The target is CopZ, a small bacterial copper chaperone. The site combines one face of a helix with the neighbouring strand and the loop between them, and the binder is a 126-residue nanobody. The structures here are computed, and every gain or loss in binding is a prediction, with no measurement behind it.

Target sequence: MTKTYNITGMKCQGCVNTVTEKLSAVKGVDKVQVDLENKQVTIEGKPWKWSLKRALKGTKFELGDEI

Starting nanobody, numbered sequentially along the chain: QVQLVESGGGLVQPGGSLRLSCAASGSIFSMNIIGWYRQAPGKQRELVAHITFLGRTAYADSVKGRFTISRDNAKNTVYLQMNSLKPEDTAVYYCNEDTYWLARITADDVPDGSSWGQGTQVTVSS

Backbone model:
């Protein structure tokens, strides 16, 4: 399944790298595509949303609503 | 803009090893996911391995256990160590910045790259 989420706190390419790294490590994630311009991330696979949120814990980034 | 240049190819016998280099012309901090691709004559280009900025890797099944991708951000370089080479590995090898991360690499899913260089030829022949 493919889902796109808003993500807050992402302002630069370094942010994109961190978000990619953290979300790619989540169980059930098959694909991670980050869109810096629109402040969005697209996830393919069957991860739990709370696992995605937990992966960003301790960062300035927050996973928002599904689009 | 950052440019990527491939090198390190050559002619080797089956079972041999080569190390390919993908050198960036500028700061690698602006680059996230770097992938090594290959294209044999008459075939579609395929992703064989890619690596994130902090070192998370994924490999195509055809190269798992034989190829190792690594990156040295201080040298602005990504490497592909190819061991136990087979004639089937004969191809032109390219690197590019991938637009998305794939945990499982298949022959049919090739991330869109920004541009392709000349590549480096790898020939495995007895």
């Amino acid at each position: 399944m493919t889902k796109t989420y808003n993500i807050t706190g992402m302002k630069c390419q370094g942010c994109v790298n961190t978000v990619t790294e953290k979300l790619s490590a989540v169980k059930g994630v098959d694909k991670v595509q980050v869109d810096l311009e629109n402040k969005q991330v697209t996830i393919e696979g069957k991860p739990w949303k709370w696992s995605l949120k937990r992966a960003l814990k301790g960062t300035k980034f927050e996973l928002g609503d599904e689009i | 803009q950052v440019q990527l240049v491939e090198s390190g190819g050559g002619l080797v016998q089956p079972g041999g090893s080569l190390r390919l280099s993908c050198a960036a012309s500028g700061s690698i901090f602006s680059m996230n996911i770097i992938g090594w691709y290959r294209q044999a004559p008459g075939k579609q280009r395929e992703l064989v391995a890619h690596i994130t900025f902090l070192g998370r890797t994924a490999y195509a099944d055809s190269v798992k256990g034989r190829f190792t991708i690594s990156r040295d951000n201080a040298k602005n370089t990504v490497y592909l160590q190819m061991n136990s080479l087979k004639p089937e590995d004969t191809a032109v090898y390219y690197c590019n910045e991938d637009t998305y991360w794939l945990a499982r690499i298949t022959a049919d899913d090739v991330p869109d790259g920004s541009s392709w260089g000349q590549g480096t030829q790898v020939t495995v022949s007895s």

In the starting model, CDR1 and CDR2 cover the target helix at N17, T20, E21, S24 and A25. CDR3 runs along the target strand from D30 to Q33, where the binder's W101 and A103 make backbone-to-backbone hydrogen bonds with the target's V32 and D30, respectively.

The first variant, L102->F in CDR3, is predicted to bind far worse than the start. Leucine lies against the target's K31, whereas with phenylalanine the nanobody cannot be placed reliably. A rigid ring may be too bulky between the residues that pair with the strand.

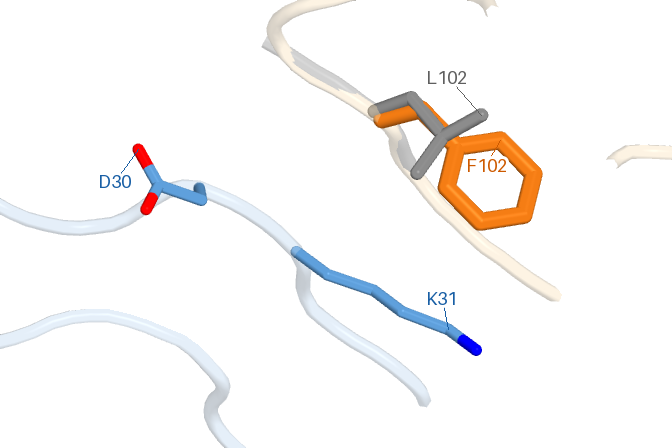
L102->F beside the target's D30 and K31, with the old side chain gray, the new one orange and target residues blue. Each close-up shows one of several predicted models, with close polar atoms joined by dashes; the discussion ignores those that don't recur across predictions.

With L54->W + D98->M, predicted binding is better, and this becomes the running best. In CDR2, tryptophan rests against the target's E21 as leucine did, perhaps covering more of it. Position 98 in CDR3 has no lasting target contact either way, though removing its charge could affect the loop. The swaps come together, so neither can take the credit alone.

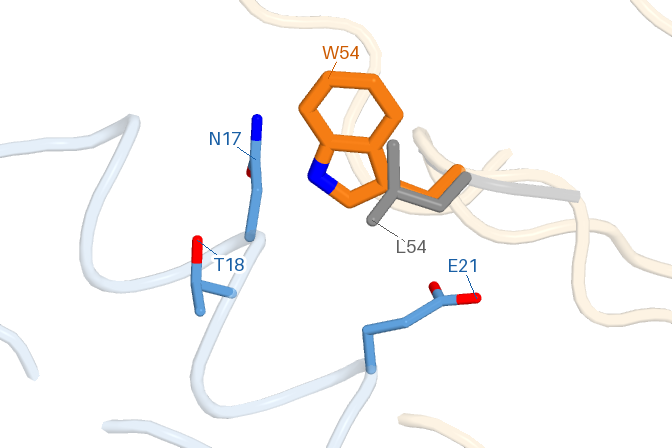
L54->W with the target's N17, T18 and E21.

F53->L in CDR2 is predicted to bind worse than the running best. Both side chains touch the target's N17, so the contacts do not explain the loss.

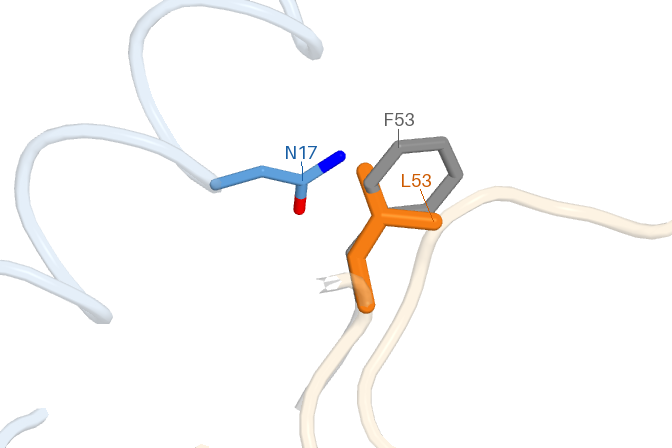
F53->L next to the target's N17.

The CDR3 pair Y100->H + R104->N also gives worse predicted binding. Histidine keeps tyrosine's contacts with the target's K31 and Q33, but offers them a smaller ring. The binder's R104, salt-bridged to the target's D30 at the start, only grazes it in the running best, as does asparagine. Either swap could be responsible.

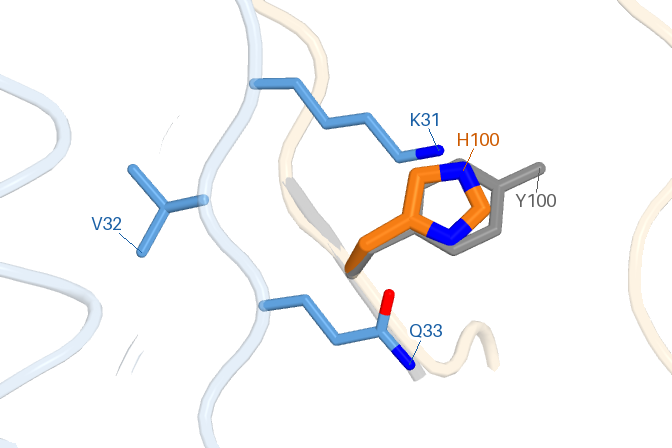
Y100->H alongside the target's K31, V32 and Q33.

In CDR1, N32->T is predicted to bind worse. Asparagine sits against the target's N17 and hydrogen-bonds to its T20. Threonine still meets N17 and picks up the target's Q13, but the hydrogen bond is gone, probably because the shorter side chain cannot reach.

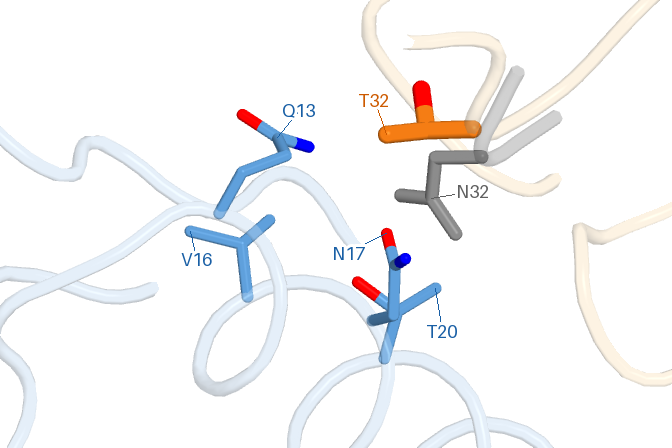
N32->T among the target's Q13, V16, N17 and T20.

Y100->R makes predicted binding far worse. Tyrosine lies against the target's K31 and Q33; arginine keeps the Q33 contact but brings a positive charge close to the lysine. Repulsion is the likely cost, and a new salt bridge from the binder's D109 to that same lysine does not make up for it.

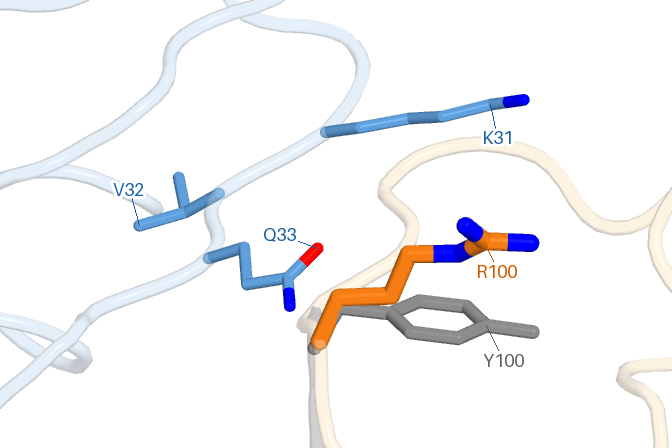
Y100->R with the target's K31, V32 and Q33.

The CDR2 swap R56->Q is predicted to bind far worse. Arginine stretches across the target's E21, S24 and A25 and hydrogen-bonds to S24. Glutamine retains a hydrogen bond to that serine but gives up the packing, which suggests that the bond alone is not enough.

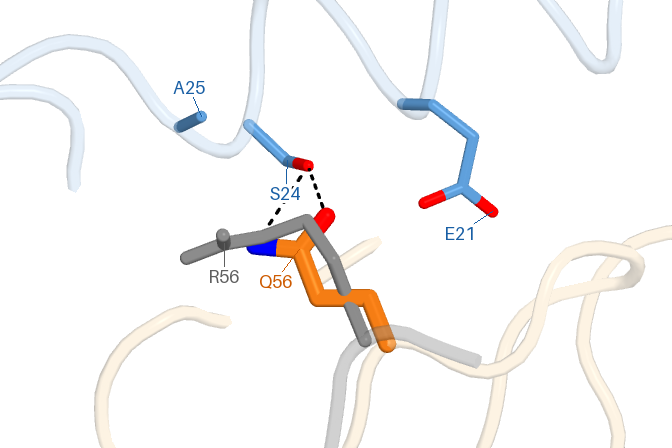
R56->Q facing the target's E21, S24 and A25.

For R56->L, the prediction is worse binding, a smaller drop than with glutamine. Leucine stays against the target's S24 but loses the hydrogen bond and the reach to E21 and A25. Taken together, the two variants suggest that covering the helix matters here, and that arginine suits it by combining a long aliphatic stem with a polar tip.

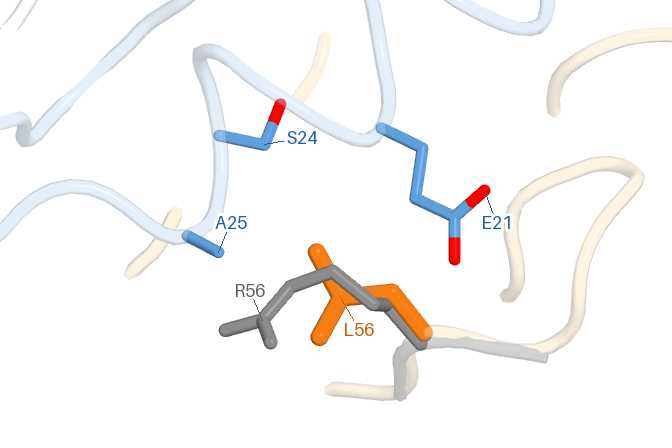
R56->L facing the target's E21, S24 and A25.

F53->V is expected to bind worse. Valine preserves the contact with the target's N17, and the binder's N32 even gains packing against the target's T20. As with leucine, the contacts give no clear reason, though a branched aliphatic group may be a poorer partner for the amide than a flat ring.

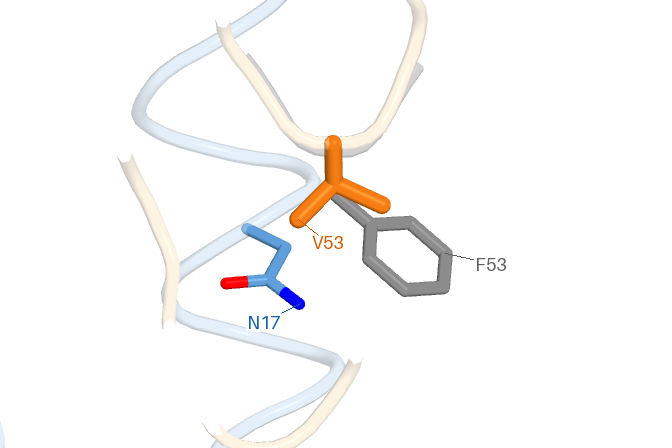
F53->V next to the target's N17.

R104->E, a charge reversal in CDR3, is predicted to bind worse. Neither side chain does more than brush the target's D30, so no close contact is lost. Longer-range repulsion between the carboxylates is plausible, as is an effect on the binder's own loop.

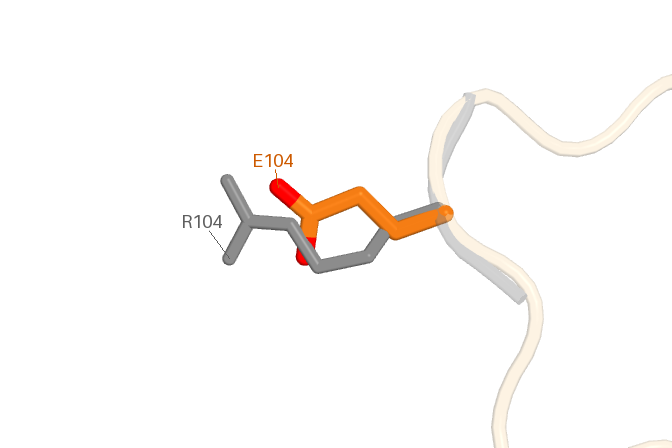
R104->E, with no target residue near enough to be drawn.

S30->T + F53->Y leaves predicted binding about the same, and the running best stands. In CDR1, threonine keeps serine's contact with the target's Q13 and adds a backbone hydrogen bond to it, while tyrosine meets the target's N17 as phenylalanine does. Both conservative swaps may be neutral, or their effects may cancel.

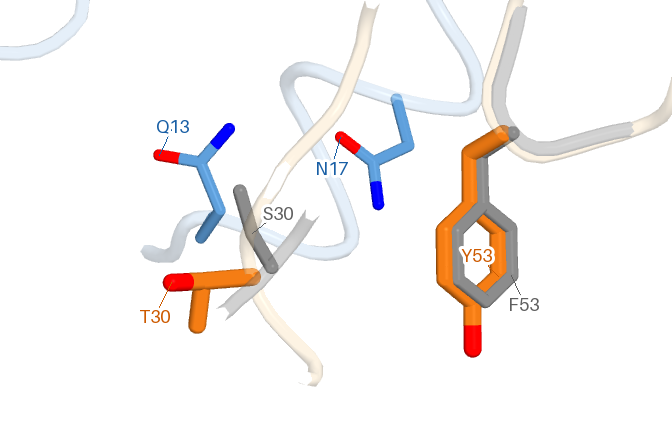
S30->T + F53->Y with the target's Q13 and N17.

L102->T is predicted to bind better and joins the running best. Threonine touches the target's K31 as leucine did, but the neighbouring W101 of the binder now also contacts the target's V29, D30 and K31. Meanwhile the binder's I33 loses touch with the target's T20. Threonine is small and beta-branched and favors an extended backbone, so it may let CDR3 settle closer against the strand.

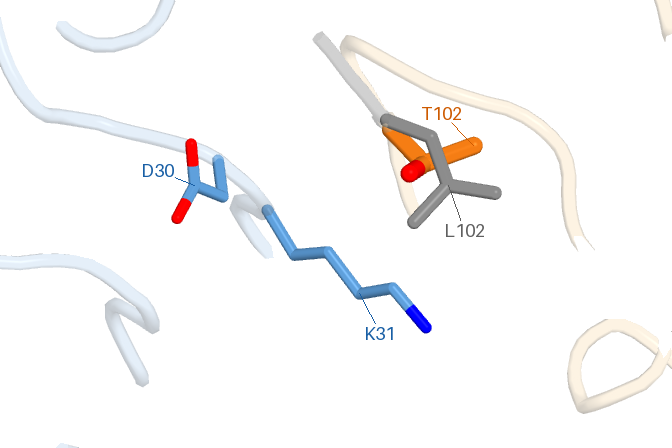
L102->T beside the target's D30 and K31.

On that background, F53->S gives better predicted binding and is carried forward. By now phenylalanine has no persistent contact with the target, and serine makes none either; the binder's R56 also stops packing against the target's S24. These contacts do not account for the gain. A small polar residue may simply suit a position that has left the interface, whereas leucine and valine were tried while it still met the target's N17.

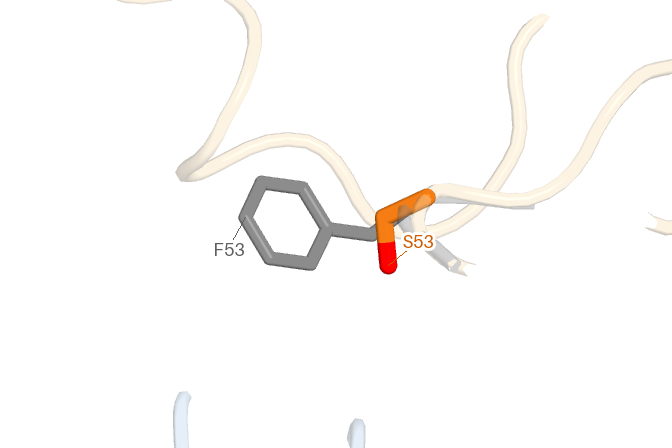
F53->S, with no target residue close enough to appear.

T102->Y is predicted to bind far worse. Threonine's contact with the target's K31 gives way to a model with no dependable binding arrangement. This echoes phenylalanine at the same position and strengthens the inference that an aromatic ring does not fit.

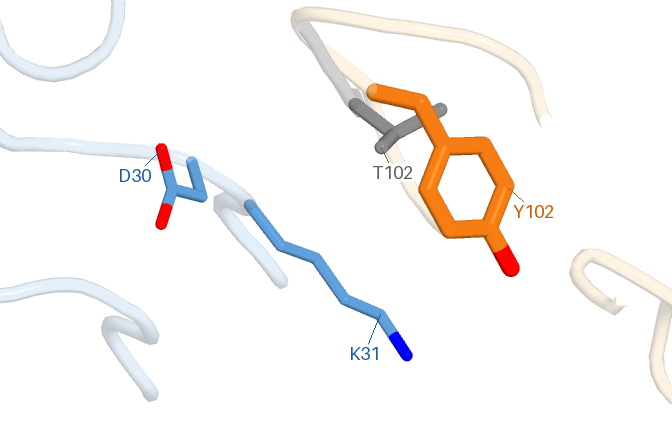
T102->Y beside the target's D30 and K31.

With A103->I in CDR3, predicted binding is far worse. Isoleucine keeps both the backbone hydrogen bond and the packing that alanine has with the target's D30, so the contacts leave the drop unexplained. The extra bulk may strain the loop where it approaches the strand.

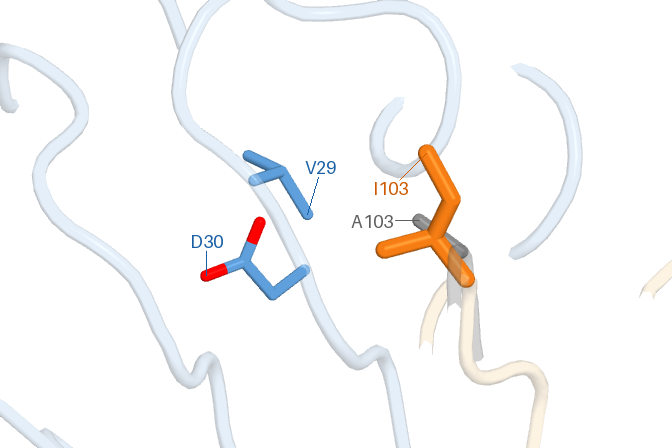
A103->I near the target's V29 and D30.

W101->E is predicted to bind far worse. Tryptophan spans the target's S24, V29, D30, K31 and V32, bridging helix and strand while its backbone pairs with V32. With glutamate, no reliable complex emerges. The likely reason is that a broad, largely nonpolar surface is replaced by a charge that is costly to bury, especially near the target's D30.

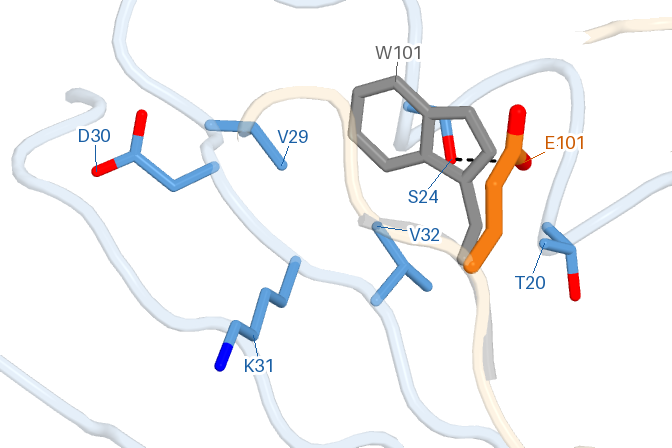
W101->E among the target's T20, S24, V29, D30, K31 and V32.

The best design overall carries F53->S + L54->W + D98->M + L102->T. It is predicted to bind far better than the start, and its interface is modelled with confidence.

Final sequence: QVQLVESGGGLVQPGGSLRLSCAASGSIFSMNIIGWYRQAPGKQRELVAHITSWGRTAYADSVKGRFTISRDNAKNTVYLQMNSLKPEDTAVYYCNEMTYWTARITADDVPDGSSWGQGTQVTVSS

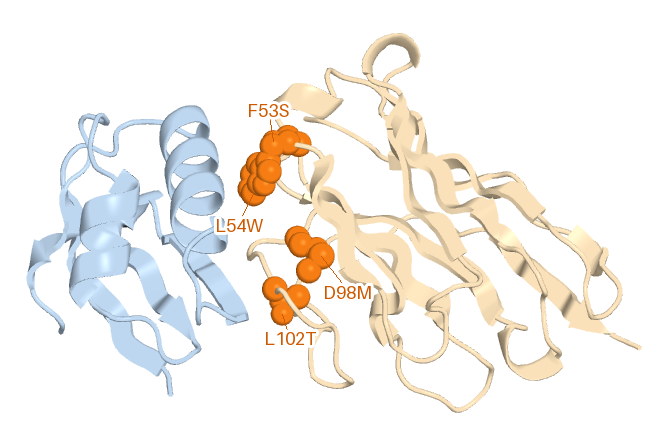
The whole final complex, with the target pale blue, the binder pale orange and the side chains that differ from the start as orange spheres.

What the predictions favor on this face of CopZ is a CDR3 that pairs with the target strand, through backbone hydrogen bonds from binder positions 101 and 103 to the target's V32 and D30. Along that stretch of the binder, they favor tyrosine at 100 against the target's K31 and Q33, tryptophan at 101 between helix and strand, a compact threonine at 102 and a small alanine at 103. The binder's D109 adds a salt bridge to the target's K31, although no swap tests it.

On the helix side, the favored binder has asparagine at 32 against the target's N17 and a long, hydrogen-bonding arginine at 56 by the target's S24. Tryptophan at 54 covers the target's T20 and E21, though its benefit is never separated from that of the binder's M98. Position 53 does better with phenylalanine than with leucine or valine while it touches the target, and better with serine than with phenylalanine once it does not.

The changes to avoid in the binder, as far as these predictions go, are aromatic rings at 102, added bulk at 103, shorter side chains at 32 and 56, and any swap that sets like charges near each other, such as arginine at 100 by the target's K31 or glutamate at 101 or 104 by its D30.